# Side-chain swaps in a nanobody against a Clostridiales Se/S carrier-like protein

The starting design was a 118-residue nanobody (VHH), modelled against a putative Se/S carrier protein-like domain-containing protein from a Clostridiales bacterium. All structures and binding effects described here came from computation, not experiment.

Target sequence: MKNNLILLRSITYAYKARDYLSRRGINVSVMRTPAAFTKCGCGYSIRVRQDAELVAEMLERIGIKVVGIERVD

Starting nanobody: QVQLQESGGGLVQPGGSLRLSCIASGRIEDNWLVGWFRQVPGKERTFVSGIGWIDGDEYYVNSVKGRFTISRDRAKNTVYLQMNSLKPEDTAVYYCAAIDLGLNIKYWGQGTQVTVSS

Here is the predicted structure of the unmutated complex.
Amino acid sequence: MKNNLILLRSITYAYKARDYLSRRGINVSVMRTPAAFTKCGCGYSIRVRQDAELVAEMLERIGIKVVGIERVD
Amino acid sequence: QVQLQESGGGLVQPGGSLRLSCIASGRIEDNWLVGWFRQVPGKERTFVSGIGWIDGDEYYVNSVKGRFTISRDRAKNTVYLQMNSLKPEDTAVYYCAAIDLGLNIKYWGQGTQVTVSS
Repeated sequence: MKNNLILLRSITYAYKARDYLSRRGINVSVMRTPAAFTKCGCGYSIRVRQDAELVAEMLERIGIKVVGIERVD
Repeated sequence: QVQLQESGGGLVQPGGSLRLSCIASGRIEDNWLVGWFRQVPGKERTFVSGIGWIDGDEYYVNSVKGRFTISRDRAKNTVYLQMNSLKPEDTAVYYCAAIDLGLNIKYWGQGTQVTVSS
């Protein structure tokens, strides 16, 4: 099963992303970014099965800066 | 059912331009996107650009921003990708895709080859 992590700067942005994606019928959980994928050891992520660059671009259009994308699988 | 037919691919020199077209047969839902993915041999198809069918919102992967422009003509059931300032790394098969509200790809085109080479 393919999964993409969308790395976000704050829990506020992660919840905004979740709410936006929920309006599209995409239910995601907000989680802390695994240590393997963050240099500072802090940060929040959402996990999606969709194309990560498309999701990231949609989030950026509504003002949610995407810090990074990681594939997990 | 929707069928997607791409055209406009070809061979072009670096710095050149191409315009891809995607004609849809059948109805595109108002809340869907239509867009473009590309694939280099041995790799997965990756998003390039998309446009909201009714709202006209445009989406671009960072590597093409400022160089590619997506547009649609709903009367002709057609989406266009104007590709300017082409680079060798843009070489790929370009696929048109219809993308539902949940960002799932519902339909793919057959692909059109774009080759950027001296």

Residues are numbered sequentially along each chain, not by an antibody scheme.

The nanobody sat against a largely helical face of the target. In CDR3, L103 packed against the target's I26, Q50, L54 and M58, and I99 against its L54. The backbones of binder L101 and G102 hydrogen-bonded to target R24 and Q50, respectively. In CDR2, Y59 lay against the target's E57, M58 and R61, while binder D57 formed a salt bridge with that arginine.

The framework also took part. Its F37, F47 and V61 met the target around D51, E53 and L54, and salt bridges joined binder K65 to target E57 and binder E44 to target K2 and R71. Each variant was built on the running best and compared with it.

## D57Y

With D57Y in CDR2, the binder ranked above the starting design in predicted binding. The tyrosine gave up the aspartate's salt bridge with target R61 but still packed against it. Binder D55 took over the salt bridge and binder Y59 gained a hydrogen bond to R61, while the backbone bond from binder E58 was lost. Binder L103 also reached target V55.

The arginine thus gained an aromatic neighbor while keeping a charged partner, which may explain the benefit. This variant became the running best.

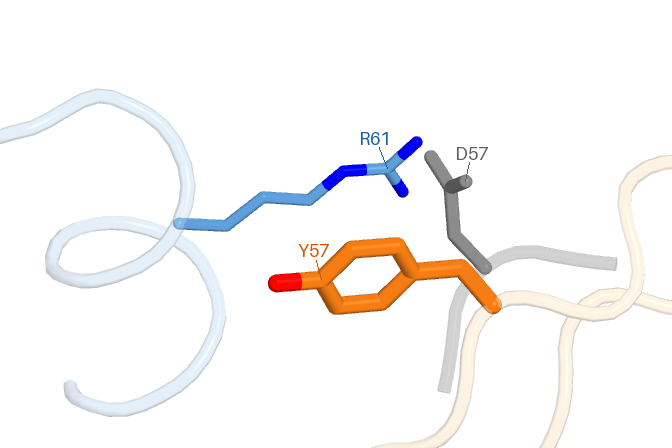
D57Y beside target R61, with the old side chain in gray, the new one in orange and the target in blue. Throughout, dashed lines are the polar contacts of just the one model drawn; the discussion ignores those that don't recur across predictions.

## Y57R

After Y57R, the predicted affinity for the target was lower. The new arginine packed against target R61 but put positive charge next to positive charge. Binder D55 and Y59 lost their bonds to R61, and the E58 backbone bond returned. Repulsion probably disrupted the arrangement seen with tyrosine, so Y57 stayed.

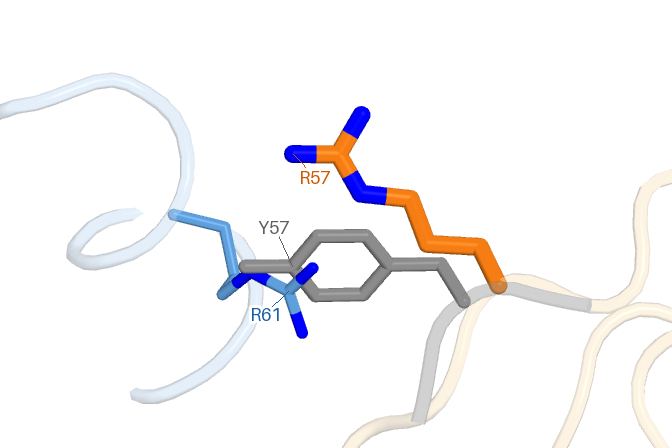
Y57R shown with target R61.

## L101H

Carrying L101H in CDR3, the binder was predicted to bind about as before. Histidine kept the leucine's backbone hydrogen bond and packing with target R24, and added a further hydrogen bond to it. That bond brought no clear gain, perhaps because a polar group must give up water to form it. The swap was not kept.

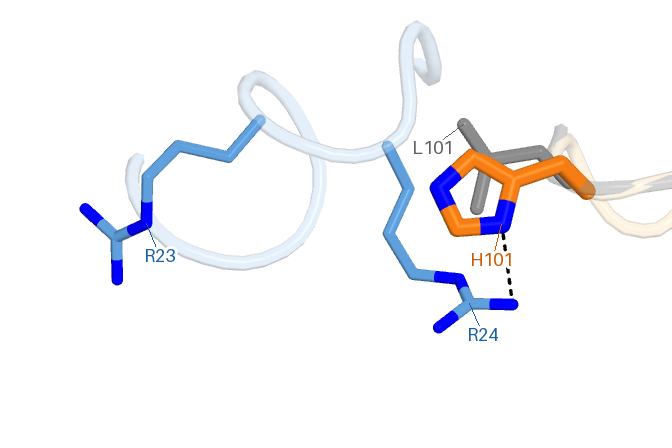
L101H shown with target R23 and R24.

## L101D

In the L101D variant, the modelled interaction with the target was weakened. Aspartate retained the backbone bond and formed a salt bridge with target R24, but the packing was lost. Covering the arginine's long side chain appeared to be worth more than pairing with its charge. The running best was unchanged.

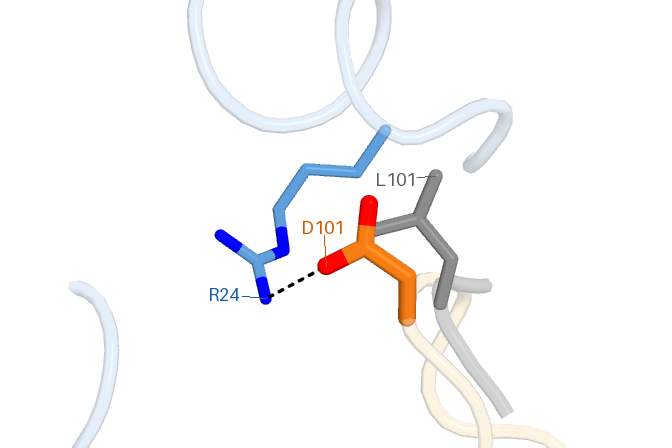
L101D shown with target R24.

## L101F

With L101F, the design ranked above the running best as a predicted binder. Phenylalanine made the same kinds of contact as leucine: a backbone hydrogen bond to target R24 and packing against it. The contacts alone therefore did not explain the gain, although a broad nonpolar ring may lie against arginine more favorably than leucine or the smaller, polar histidine. F101 was carried forward with Y57.

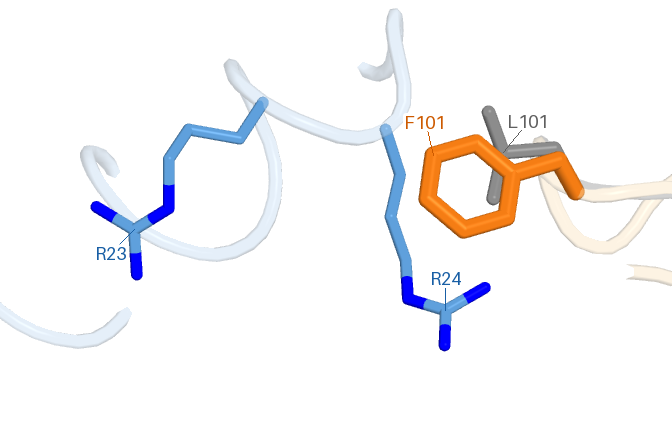
L101F shown with target R23 and R24.

## N104M

After N104M in CDR3, the computed affinity was far lower. The asparagine had only grazed target Q50, yet with methionine the binder could not be placed with confidence. So faint a contact did not account for the size of the loss, and an effect on loop shape is only a possibility. N104 was retained.

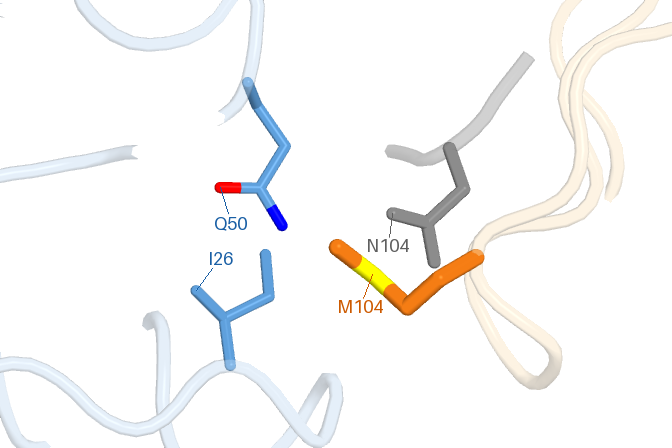
N104M laid onto the earlier design's pose, with target I26 and Q50.

## L103M

Carrying L103M, the binder was expected to bind much less readily. The leucine had nestled among target I26, Q50, L54, V55 and M58, whereas the methionine variant had no reliable docking position. Both residues are hydrophobic, which suggests that this patch depended on leucine's particular shape. The swap was discarded.

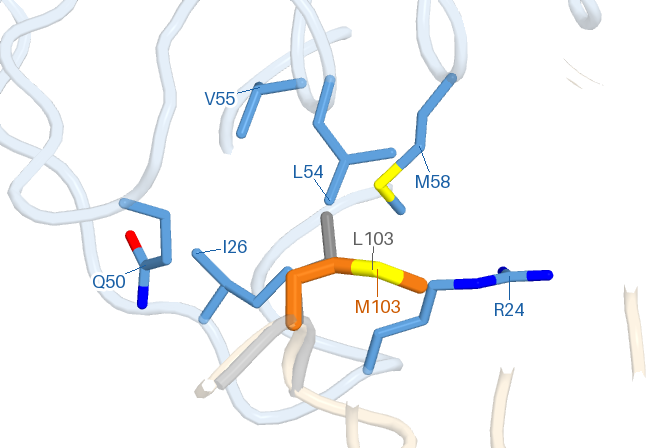
L103M shown with target R24, I26, Q50, L54, V55 and M58.

## Y57T and L103F

In the variant combining Y57T and L103F, the predicted interaction was greatly weakened. Threonine hardly reached target R61, and binder D55 and Y59 lost their bonds to that residue. The phenylalanine occupied much the same patch as leucine, adding target R24 and losing V55. The loosened hold on R61, the bulkier ring or both could have been responsible. Neither swap was kept.

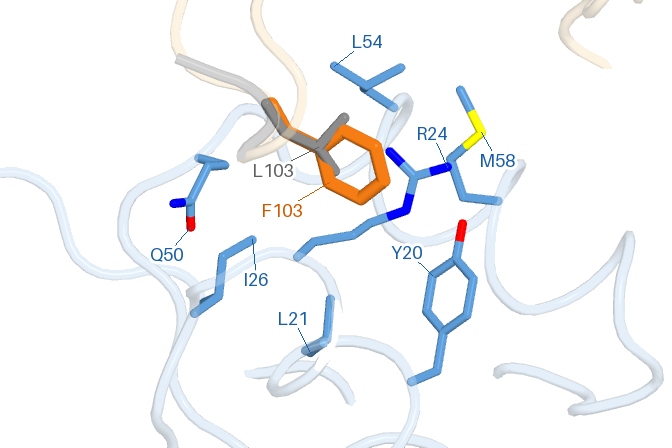
L103F shown with target Y20, L21, R24, I26, Q50, L54 and M58.

## Y59F

With Y59F in CDR2, the binder fell below the running best in predicted binding. The ring still packed against target E57, M58 and R61, but removing the hydroxyl removed the hydrogen bond to R61. Since the other contacts held, that bond probably contributed to the tyrosine's value. Y59 was retained.

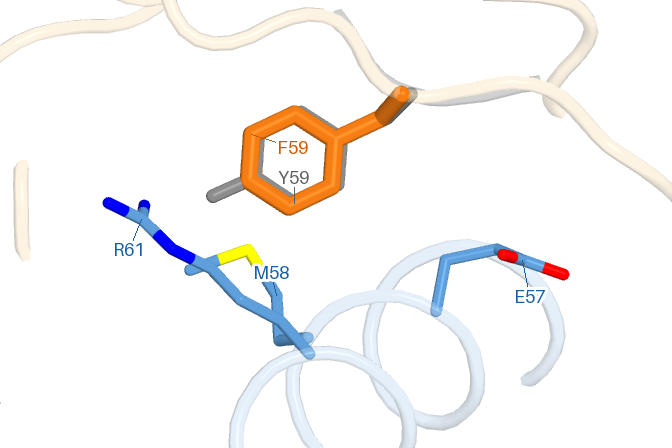
Y59F shown with target E57, M58 and R61.

## Y59R

After Y59R, the predicted affinity dropped sharply, and no dependable model of the complex emerged. Arginine could in principle have paired with target E57. However, it removed the ring that had lain across that helix and put a positive charge near target R61, either of which may have been costly. The swap was dropped.

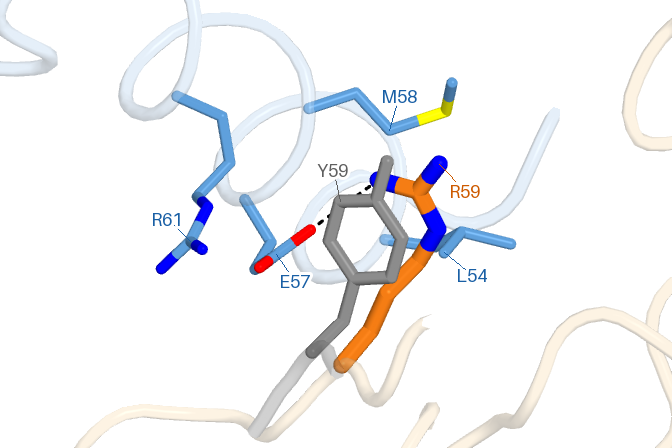
Y59R shown with target L54, E57, M58 and R61.

## L33V and G102P

Carrying L33V in CDR1 and G102P in CDR3, the binder was predicted to bind less readily. L33 had brushed target L54 and M58, and valine made no stable contact. Proline lost the glycine's backbone bond to target Q50 and only skimmed target R24 and G25.

The binder also shifted. Its Y59 and F101 reached target L54, and F101 reached I26, but binder F37 and F47 lost contacts with target D51, and binder I99 left L54. Proline's constrained backbone may have reshaped the loop, though the swaps were not tested separately. Both were discarded.

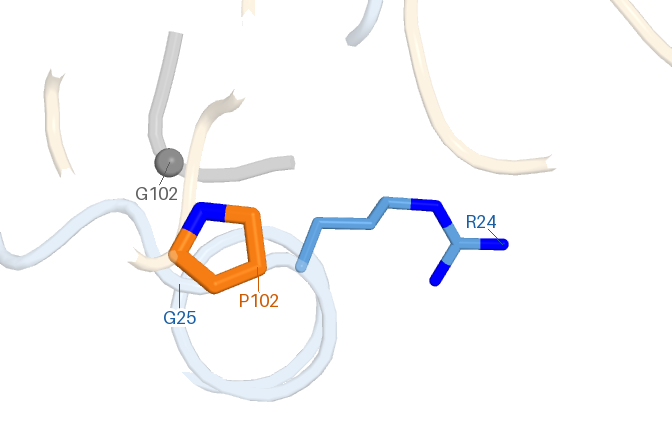
G102P with target R24 and G25, the old binder laid onto the new pose.

## Y59N and G102A

In the variant with Y59N and G102A, the computed interaction was much weaker, and the binder's placement was uncertain. Asparagine removed the ring that had covered target E57, M58 and R61. Alanine added a methyl group where the backbone had bonded to target Q50. The loss could not be assigned to either swap, and neither was kept.

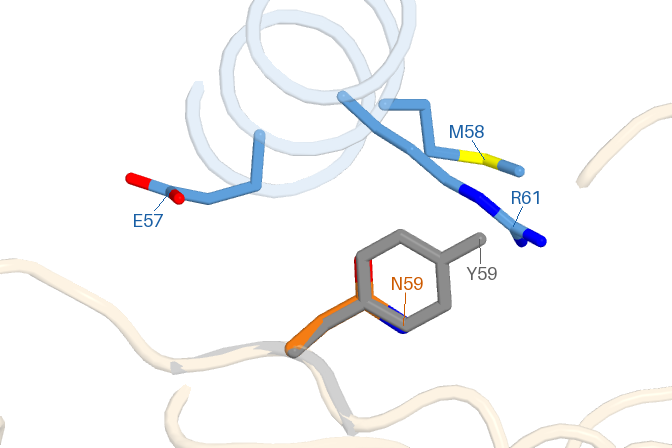
Y59N laid onto the earlier design's pose, with target E57, M58 and R61.

## Y59P

With Y59P, the design ranked below the running best as a predicted binder. Proline packed against target L54 and E57 but lost the tyrosine's contacts with M58 and R61. Binder Y57 picked up target M58 and a hydrogen bond to the target's E57 backbone, and binder F47 packed against target D51. These new contacts apparently compensated only in part, and Y59 stayed.

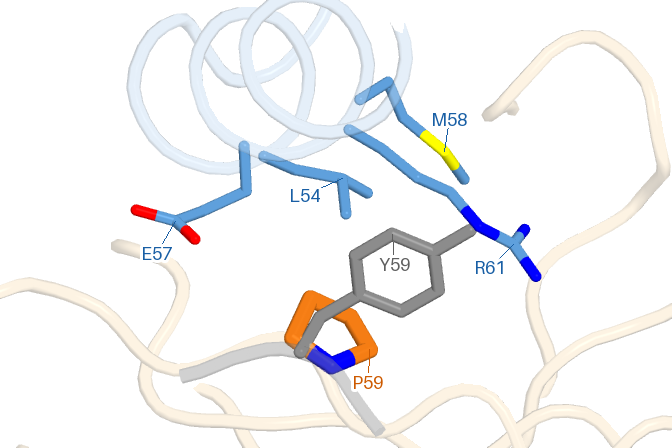
Y59P shown with target L54, E57, M58 and R61.

## Y59W

After Y59W, the expected affinity was far lower, with no trustworthy bound position. Tryptophan is aromatic but is bulkier than tyrosine and lacks the hydroxyl. Together with the other swaps here, this suggested that the site beside target E57, M58 and R61 favored both tyrosine's dimensions and its hydrogen bond. The running best was unchanged.

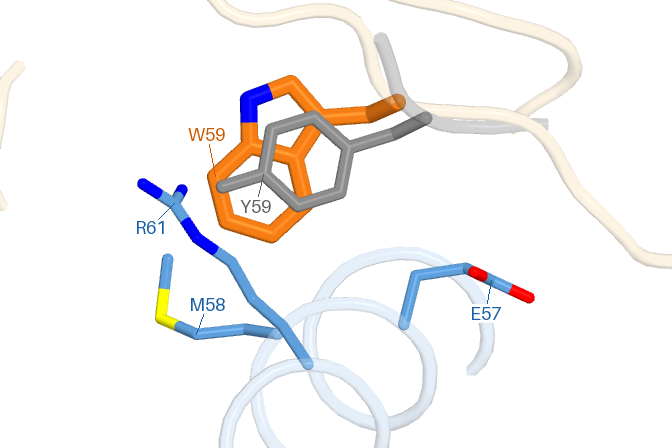
Y59W shown with target E57, M58 and R61.

## G102R and I105V

Carrying G102R and I105V in CDR3, the binder was predicted to bind more readily. Arginine kept the backbone bond to target Q50 and added packing against target G25. Position 105 made no lasting contact with either side chain. Binder N104 gained a hydrogen bond to target Q50 and binder F47 packed against target D51, while binder L103 lost contact with target L54.

The added contacts along this target loop may explain the gain, but an indirect effect of valine could not be excluded. Both swaps entered the running best.

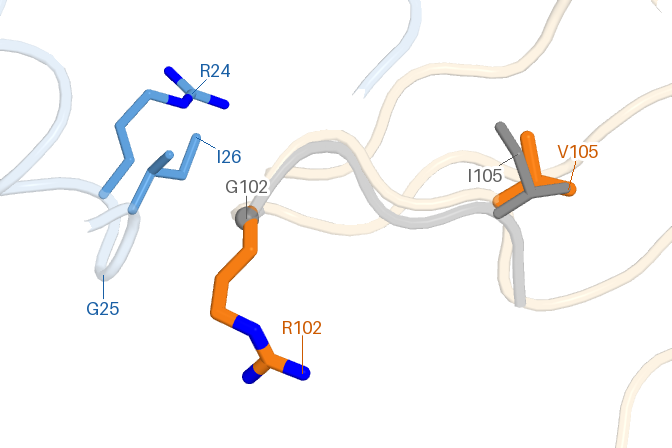
G102R and I105V shown with target R24, G25 and I26.

## L103I

In the L103I variant, the modelled interaction was greatly weakened. Leucine had packed against target I26, Q50 and M58, whereas isoleucine held no consistent contact. The two are isomers, but isoleucine branches closer to the backbone, again pointing to shape as the likely requirement. L103 was retained.

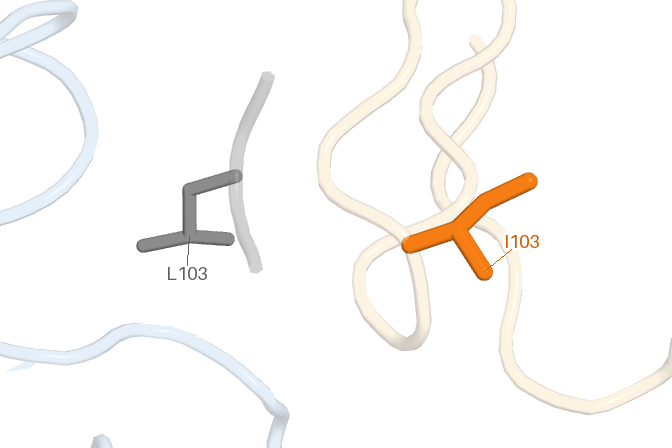
L103I, with the old binder laid onto the new pose and no target residue close enough to draw.

## F101D

With F101D, the binder ranked below the running best in predicted binding. The backbone bond to target R24 survived, but the packing was lost and this time no salt bridge formed. As with L101D, aspartate seemed a poor substitute for a side chain that covered the arginine. F101 stayed.

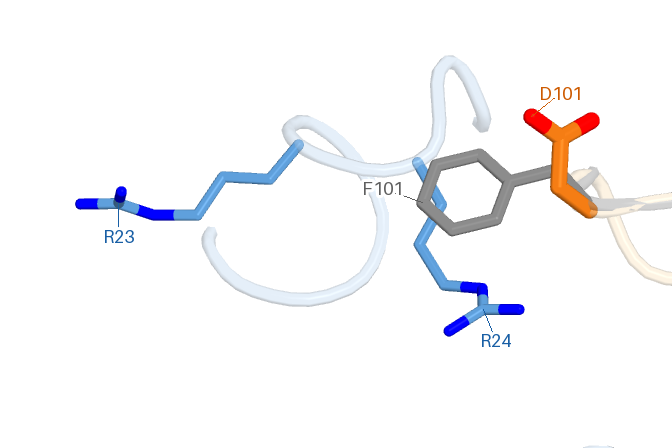
F101D shown with target R23 and R24.

## L103P

After L103P, the computed affinity was lower. Proline kept none of the leucine's packing against target I26, Q50 and M58, and the binder moved. Its F101 reached target I26 and L54, and its Y59 reached L54, while binder F47 lost target D51 and binder I99 lost L54. The neighbors may have partly filled the vacated patch, but the swap was not kept.

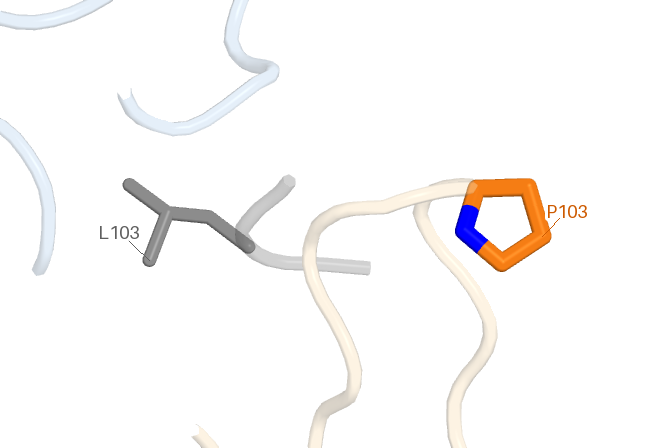
L103P, with the old binder laid onto the new pose and no target residue near enough to show.

## D55N and F101L

Carrying D55N in CDR2 and F101L in CDR3, the binder was expected to bind far less readily. Neutral asparagine lost the salt bridge with target R61, and binder Y59 lost its hydrogen bond there. Leucine kept only the backbone bond to target R24. Binder E58 regained its backbone bond to R61, and binder R102 reached target I26.

Leucine had already compared unfavorably with phenylalanine at 101, and losing the charge at 55 probably added to the cost. Neither swap was kept.

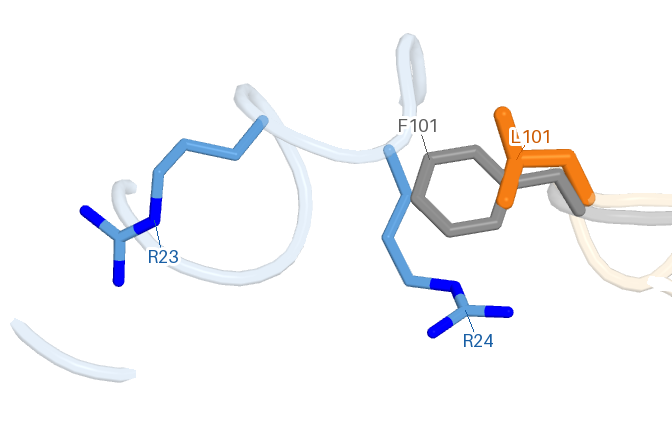
F101L shown with target R23 and R24.

## The final design

The best design overall carried D57Y, L101F, G102R and I105V. It ranked far above the starting nanobody in predicted binding, and its interface was modelled with confidence.

Final nanobody: QVQLQESGGGLVQPGGSLRLSCIASGRIEDNWLVGWFRQVPGKERTFVSGIGWIDGYEYYVNSVKGRFTISRDRAKNTVYLQMNSLKPEDTAVYYCAAIDFRLNVKYWGQGTQVTVSS

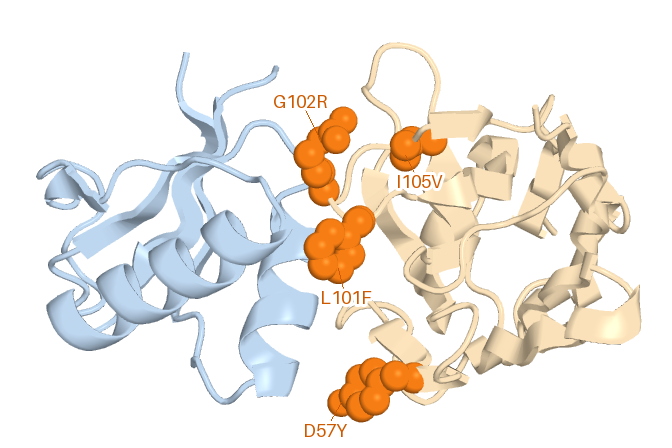
The whole final complex, with the target in pale blue, the binder in pale orange and the side chains that differ from the start as orange spheres.

## What the target wants from a binder

The predictions favored aromatic packing against the target's R24 and R61. At R24, phenylalanine served best at binder position 101. At R61, the favored arrangement combined binder Y57 for packing, Y59 for packing and a hydrogen bond, and D55 for a salt bridge, although D55 was never changed alone.

Between these arginines, the patch around target I26, Q50 and M58 favored leucine at binder position 103. Beside it, the models favored keeping the bonds to target Q50 from the binder's 102 backbone and N104, with R102 and V105 supported only as a pair. Binder F37, F47, V61, K65 and I99 contacted the target's D51 to E57 stretch but were not varied.

The predictions argued against arginine at binder position 57, aspartate at 101 and methionine at 104. Every replacement tried for binder Y59 or L103 lowered predicted binding, even close chemical relatives, so matching the general character of those side chains appeared not to be enough.